# Shaping a minibinder against anaerobic ribonucleoside-triphosphate reductase-activating protein

The starting design is a helical minibinder of 74 residues with no reliably predicted position on its target, the anaerobic ribonucleoside-triphosphate reductase-activating protein from the Terrabacteria group. All structures here are modelled, and the effect of each mutation is inferred from calculation rather than measured.

The target, possibly one domain of a larger protein, has the sequence: MRIAGRVQDSIVDGPGLRYVVFAQGCDLSCTGCQNPQSQPFEAGTVVSVDTLIAEMQDNPLTGGLTLSGGEPTRQAGPAARLASAAKERGLNVWCYSGYRVEHLLRRARTEPELGELLHLVDVLVDGPFVLARRSLSLPWRGSTNQRLVDLPATLVSGEIRLAG

The starting binder has the sequence: SFLERLLYHAGGDPQMIELARQRDKLVEKHRITSPKTLKALENHFRRLAEAGEPVDVAFIIRILDDKLKKIAAQ

The predicted pose of the binder on its target:
């Protein structure tokens, strides 16, 4: 997986203490992006998924996996492998995407690995960061247009269900 | 003690002193003996000290306490 970075014990990238992987590469051009270093597809470092799994499993304080950075859905295969390992350990999975869930569900019709990833994610934080809608009072979100999507409920019902 | 040496090198920062006291209370409260869990706690607090940023001590302690309760229940 090509990554911009990783954090073993984040408290700011989802609830509890989390293993975070920042995917490298994003095809969105958000003004005031929170992770601008993650935008170029040819930057970052290639790390094997097995290495990321081992690091995630080595910390007994870890309560979940967060997929963030650039655009994790552009590396859905590796991301799904990491998410599957997290679920097997009883960790919840959060994913940040600049795409809205409606767009991701359309892509998943022709991208099987994206479909697999979406079925492994518990909460999708969807939508681009919009600087004009920035809010410091939002938990886990940078702007008011972003949503916490309950992916299991959304996939089962066929309608968008919000977490919380 | 290791804690005192860490706080000495940090210049006696009141936040780092309080954080270290709260870590020790967590270890005692949950009767943590696992070397892996103790190392994970030490690494987490060391990274906070190295960052040098103000932290919400109560928030961090709540997160760790909740996780340690879940570990004890397994």
């Amino acid at each position: 997986m090509r990554i911009a970075g990783r954090v073993q014990d984040s408290i700011v990238d989802g609830p509890g203490l989390r293993y975070v992987v920042f995917a490298q590469g994003c095809d969105l051009s958000c003004t005031g992006c929170q992770n601008p270093q993650s935008q170029p597809f040819e930057a970052g470092t290639v790390v094997s998924v097995d290495t990321l799994i081992a690091e995630m499993q080595d910390n007994p304080l870890t309560g979940g996996l967060t997929l963030s950075g650039g655009e994790p859905t552009r590396q859905a295969g590796p991301a799904a492998r990491l998410a599957s390992a997290a679920k097997e350990r009883g960790l919840n999975v959060w994913c940040y995407s600049g795409y809205r869930v409606e767009h991701l569900l359309r892509r998943a019709r022709t991208e099987p690995e994206l479909g697999e990833l979406l079925h492994l994610v518990d909460v999708l934080v969807d939508g681009p960061f919009v600087l004009a809608r920035r809010s410091l009072s939002l938990p886990w979100r940078g702007s008011t247009n972003q949503r916490l999507v309950d992916l299991p409920a959304t996939l089962v019902s066929g309608e968008i269900r919000l977490a919380g | 003690s290791f804690l005192e040496r860490l706080l000495y090198h940090a210049g006696g920062d009141p936040q780092m002193i309080e954080l270290a006291r709260q870590r020790d209370k967590l270890v005692e409260k949950h009767r943590i003996t696992s070397p892996k869990t103790l190392k994970a706690l030490e690494n987490h607090f060391r990274r906070l000290a190295e960052a040098g940023e103000p932290v919400d001590v109560a928030f961090i302690i709540r997160i760790l306490d909740d996780k340690l309760k879940k570990i004890a229940a397994q």

Each variant is made from, and compared with, the best design so far, called the reference. All mutations are in the binder.

## The faces of helices 3 and 4

H44L, in helix 3, is favored by the calculation and becomes the reference. The binder now takes up a defined position, with its Leu44 lying against Asp9 on a strand of the target. Histidine has polar ring atoms that need partners when buried, whereas leucine has none, so the mutation probably supplies a surface that is easier to bury.

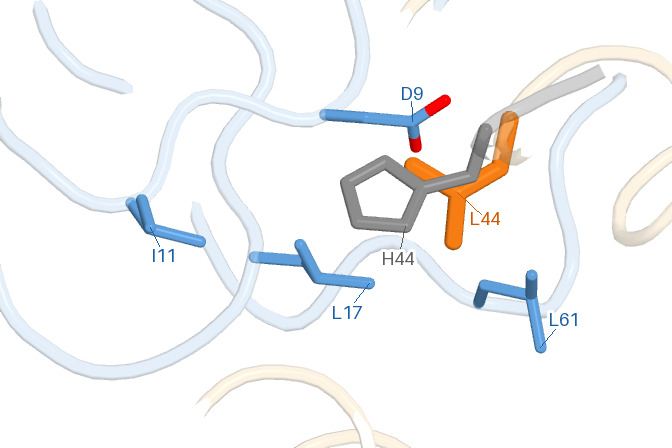
H44L is shown with the old side chain in gray, the new one in orange, and target Asp9, Ile11, Leu17 and Leu61 in blue. These views use one predicted model apiece and draw its polar contacts as dashes; the text counts only contacts that most of the models share.

The calculation favors F59K/K67R, in helix 4, and both mutations are kept. Binder Phe59 rests on target Ile11, which Lys59 only grazes. Binder Lys67 lies against target Leu61 and hydrogen-bonds to the backbone of Thr62. Its replacement, Arg67, bonds to the backbone of target Pro60, Leu61 and Thr62 and lies along the loop as far as Gly63, while binder Ile71 loses touch with target Pro60. Arginine can donate hydrogen bonds to several carbonyls at once, a plausible source of the gain, although neither mutation is tested alone.

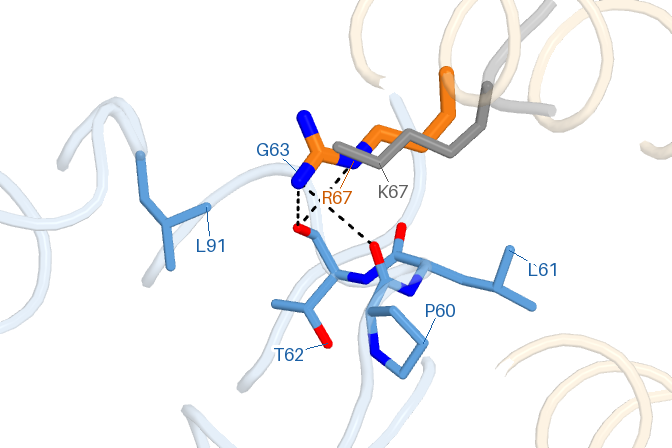
K67R is shown beside target Pro60, Leu61, Thr62 and Gly63.

D24Q/F45I/L48Q, spanning helices 2 and 3, is favored and carried forward. Binder positions 24 and 45 have no lasting contact with the target before or after, and Gln48 merely brushes target Asp9. The clearer changes occur elsewhere: binder Arg47 now meets target Gln8 and hydrogen-bonds to it, and binder Lys59 bonds to the backbone of target Ile11. The mutations may act indirectly by adjusting how the helices sit, but their contributions cannot be separated.

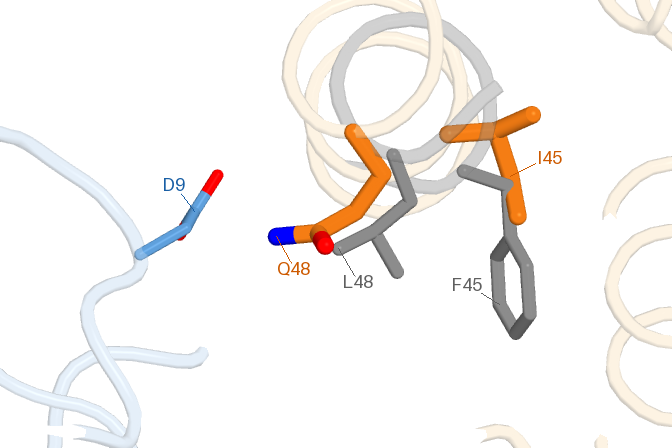
L48Q and F45I are shown with target Asp9.

## Around target Pro60, Leu61 and Asp9

T37M/I63K/R67N is strongly disfavored by the calculation, so the reference stands. The variant can no longer be placed reliably. In the reference, binder Thr37 skims target Pro60 and Leu61, binder Ile63 sits against target Ile11, Gly16 and Leu17, and binder Arg67 bonds to the loop backbone. Lysine at 63 would bring a charge to a nonpolar patch, and asparagine at 67 is probably too short to reproduce the arginine's bonds. Either could contribute, as could the larger methionine.

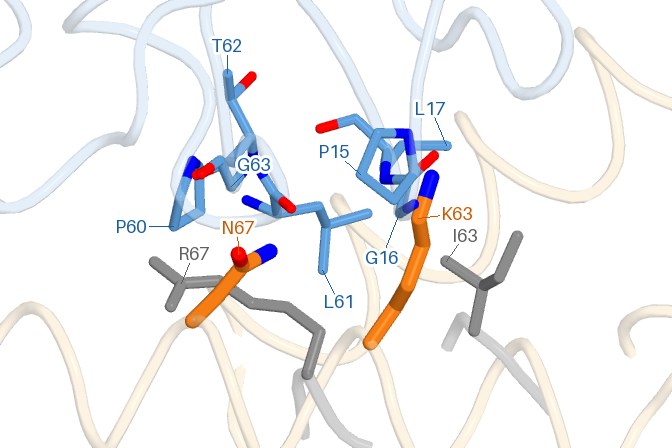
R67N and I63K, laid onto the earlier design's pose, are shown near target Gly16, Leu17, Pro60, Leu61 and Thr62.

The helix 3 pair L41I/R47Y is disfavored and set aside. Binder position 41 touches target Leu61 with either side chain. Binder Tyr47 lies against target Gln8 and Asp9, but lacks the arginine's hydrogen bond to the first and salt bridge to the second. Binder Leu44 and Leu64 gain contact with target Leu61, while binder Ile60 leaves target Ile11. A reasonable inference is that the added packing does not make up for the missing polar interactions.

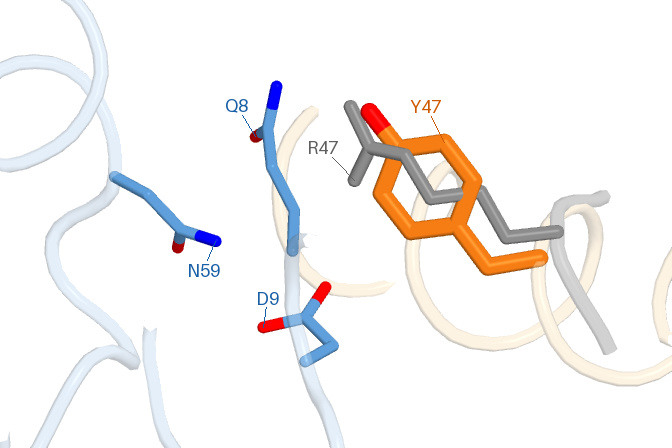
R47Y is shown with target Gln8, Asp9 and Asn59.

With A40L alone, the design is heavily disfavored, and alanine stays. Binder Ala40, in helix 3, fits against target Pro60 and Leu61, whereas the leucine variant has no dependable docking position. The helix seems to approach this loop so closely that there is room for little more than a methyl group. A nonpolar contact does not always benefit from a larger nonpolar residue.

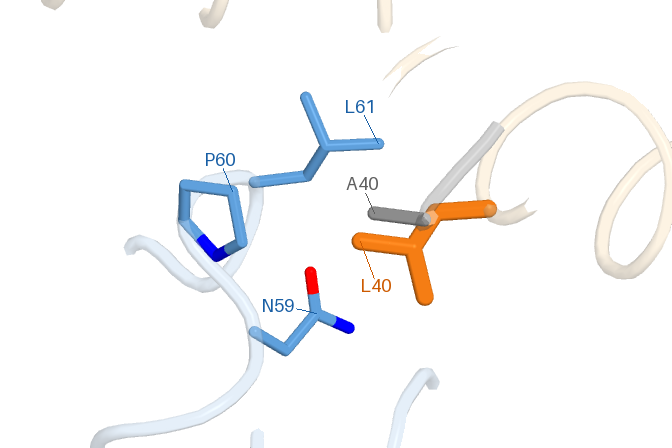
A40L is shown next to target Asn59, Pro60 and Leu61.

## Helix 2 and the adjoining helix 3

The calculation strongly disfavors Q24Y, in helix 2, and the mutation is dropped. Neither glutamine nor tyrosine holds a contact with the target, yet binder Arg47 loses its hydrogen bond to target Gln8, and binder Ile60 separates from target Ile11. The ring might disturb the arrangement of the binder's helices, but the contacts do not explain so large an effect.

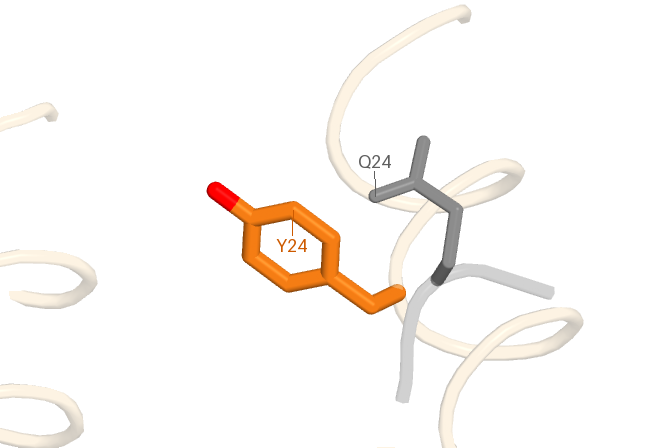
Q24Y is shown with the old binder laid onto the new pose and no target residue close enough to draw.

A40T/L44I is disfavored by a wide margin, leaving the reference unchanged. Both new side chains keep their predecessors' partners: target Pro60 and Leu61 for binder Thr40, and target Asp9 and Leu17 for binder Ile44. In helix 4, however, binder Arg67 loses its bond to the backbone of target Pro60, while binder Leu68 and Ile71 come against target Leu61. Threonine and isoleucine both branch close to the backbone and suit a helix less well than the residues they replace. That bulk may shift the binder even though the local partners look the same.

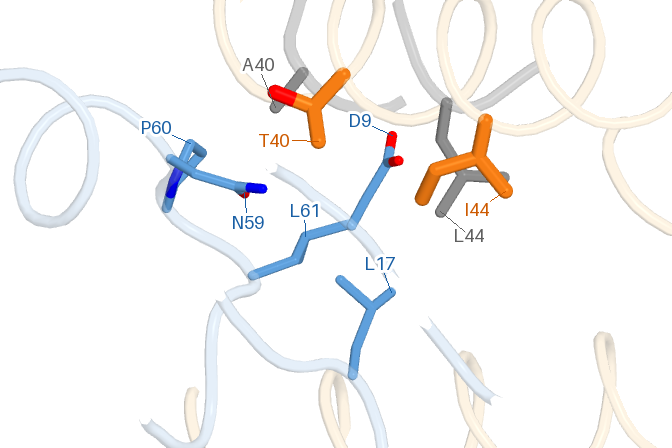
A40T and L44I are shown among target Asp9, Leu17, Pro60 and Leu61.

R23T, in helix 2, is favored by the calculation and joins the reference. Binder position 23 makes no persistent contact with the target in either form. Elsewhere, binder Leu64 gains contact with target Leu61, and binder Arg47 gives up its hydrogen bond to target Gln8. These changes do not clearly account for the improvement, but they show that a design can advance without that particular bond.

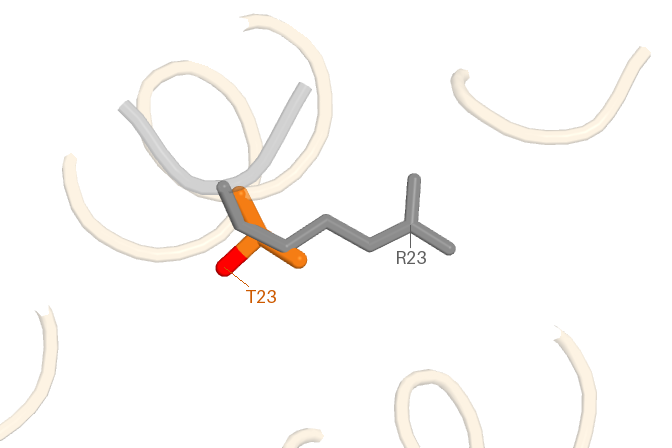
R23T is shown with no target residue near enough to be drawn.

## Nonpolar contacts and their polar borders

L41E/R47A, in helix 3, comes out strongly disfavored and is discarded. The model finds no convincing placement for it. In the reference, binder Leu41 touches target Leu61, while binder Arg47 lies against target Gln8 and forms a salt bridge with Asp9. The variant puts a negative charge at a nonpolar contact and also removes the positive partner of an acidic residue. Both changes are plausibly costly, though their shares are unknown.

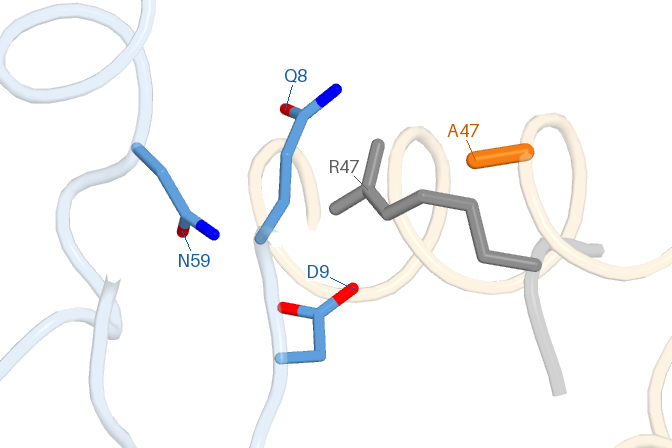
R47A, laid onto the earlier design's pose, is shown with target Gln8, Asp9 and Asn59.

In helix 4, L64Y/R67K is sharply disfavored and is not kept. Binder Leu64 and Arg67 both rest on target Leu61 in the reference, with the arginine also bonded to the backbone of target Pro60. After mutation, the binder's position becomes uncertain. An earlier reference docks with Lys67, so lysine does not in itself rule out a defined complex. Crowding by the tyrosine ring may compound lysine's more limited hydrogen bonding.

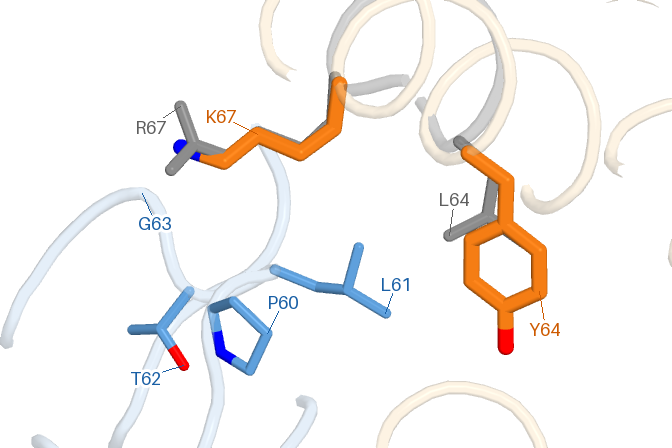
R67K and L64Y are shown beside target Pro60, Leu61, Thr62 and Gly63.

The calculation favors T37V/L38Q, in helix 3, making it the reference. Where binder Thr37 only skims target Pro60 and Leu61, Val37 settles against the proline. Binder position 38 has no regular target partner in either form. Binder Leu44 gains target Leu61 as binder Leu64 loses it, binder Arg47 recovers its bond to target Gln8, and binder Arg67 comes near the like charge of target Arg89. Valine exchanges threonine's hydroxyl for a methyl group, which should suit the nonpolar proline ring, although L38Q may also contribute.

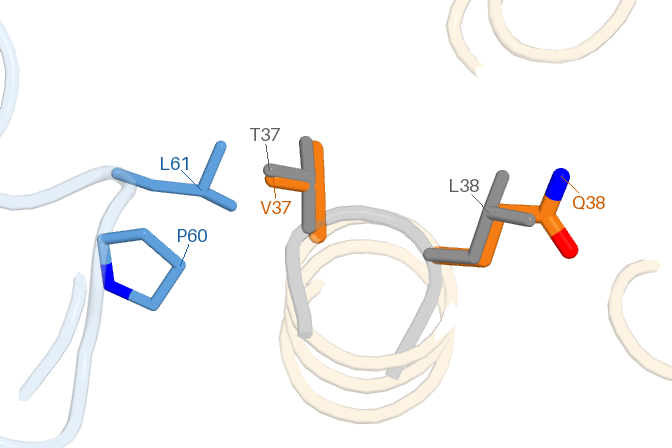
T37V and L38Q are shown with target Pro60 and Leu61.

A40V/I60V is heavily disfavored, and neither mutation is retained. Binder Val60, in helix 4, keeps the isoleucine's contact with target Ile11, but binder Val40 meets target Asn59 and Leu61 instead of Pro60 and Leu61. Binder Leu44 loses target Leu17 and Leu61, binder Arg47 loses its bond to target Gln8, and binder Leu68 and Ile71 move onto the loop. The pattern suggests that extra bulk at 40 displaces helix 3. I60V may share the cost, but every variant that enlarges Ala40 fares much worse.

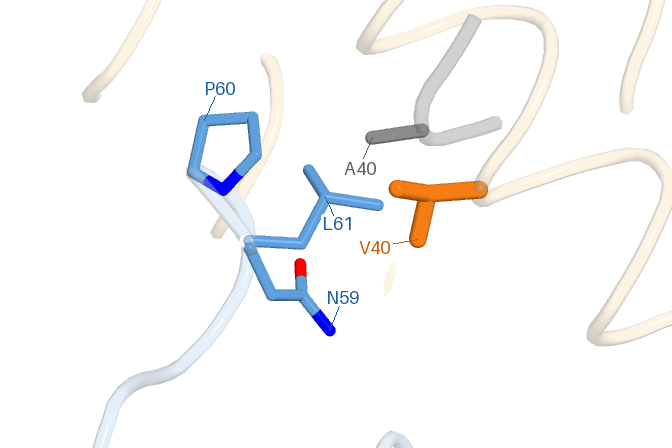
A40V is shown near target Asn59, Pro60 and Leu61.

## The target strand and the loop backbone

Q48H/R67Y is disfavored by the calculation, so the reference holds. Binder His48 adds a hydrogen bond to the backbone of target Asp9, where Gln48 has no stable contact. Binder Tyr67 lies against target Pro60 and Leu61 and bonds to the Pro60 backbone, but lacks the arginine's bonds to Leu61 and Thr62. Binder Val37 also leaves target Pro60, while binder Leu64 regains target Leu61. Arginine's reach along the loop appears to be worth more than relief from the nearby charge of target Arg89, though the histidine's own effect is unknown.

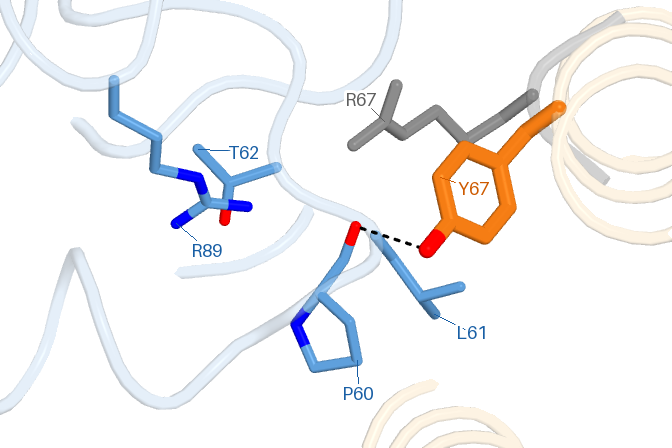
R67Y is shown with target Pro60, Leu61, Thr62 and Arg89.

The calculation strongly disfavors R47L/I63V, which is set aside. Binder Leu47 keeps none of the arginine's interactions with target Gln8 and Asp9. Binder Val63 still touches target Ile11, Gly16 and Leu17, although the smaller side chain may fill that patch less completely. The visible loss is at position 47, but both mutations could matter.

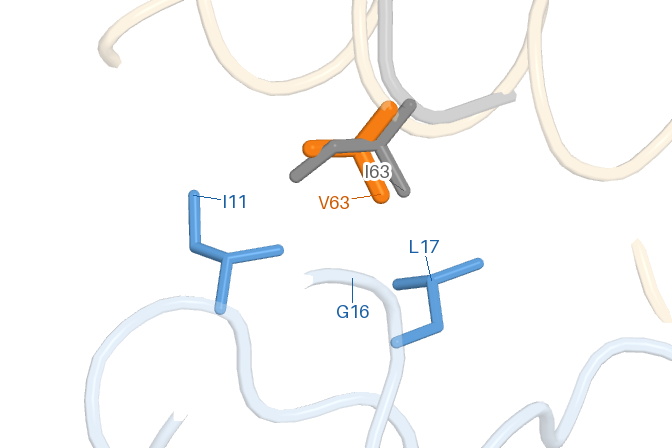
I63V is shown against target Ile11, Gly16 and Leu17.

On its own, R47T is disfavored, and arginine remains. Binder Thr47 makes no sustained contact with the target, so the salt bridge to Asp9 disappears along with the packing and hydrogen bond at Gln8. This variant isolates position 47 and suggests that polarity alone is insufficient. Length and positive charge both seem useful, consistent with the variants carrying tyrosine, alanine or leucine there.

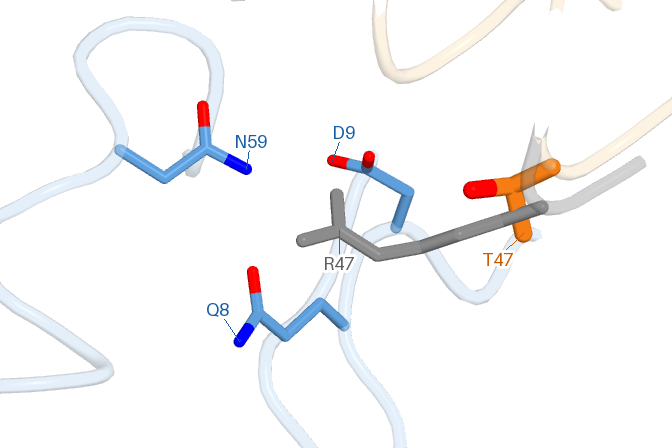
R47T is shown beside target Gln8, Asp9 and Asn59.

## The whole interface

The best design is the reference established by T37V/L38Q. It carries R23T/D24Q/T37V/L38Q/H44L/F45I/L48Q/F59K/K67R, is strongly favored over the start, and has a confidently predicted interface.

Its sequence is: SFLERLLYHAGGDPQMIELARQTQKLVEKHRITSPKVQKALENLIRRQAEAGEPVDVAKIIRILDDRLKKIAAQ

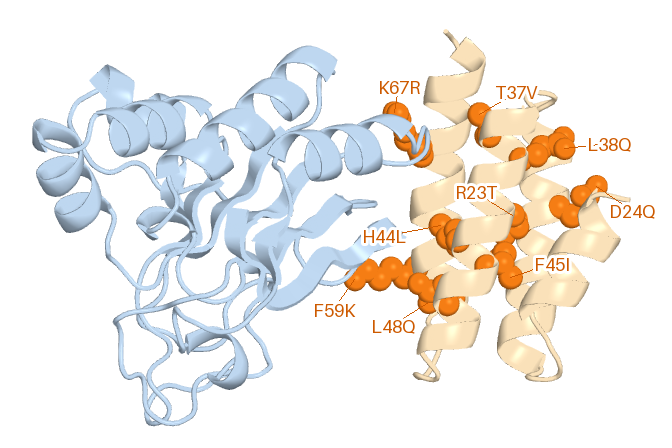
The final complex is shown with the target in pale blue, the binder in pale orange, and side chains that differ from the start as orange spheres.

The predictions favor a closely fitted nonpolar surface on binder helices 3 and 4. Binder Lys36, Val37, Ala40 and Leu41 cover target Pro60 and Leu61, with position 40 best kept small. Binder Leu44, preferred to histidine, spans target Asp9, Leu17 and Leu61. Binder Ile60 and Ile63 meet target Ile11, and Ile63 extends to target Gly16 and Leu17.

Around this surface, the predictions favor long, positively charged side chains: binder Arg47 for target Gln8 and Asp9, binder Arg67 for the target backbone from Pro60 to Thr62, and binder Lys59 for the backbone of target Ile11. Single mutations support the choices at 40, 44 and 47, while the others rest on combined mutations and modelled contacts.

The calculation argues against enlarging binder Ala40 or replacing either arginine and, less directly, against a charge at binder position 41 or 63 or a bulky ring at 64. Even away from the target, it prefers threonine to arginine at binder position 23 and disfavors tyrosine at 24.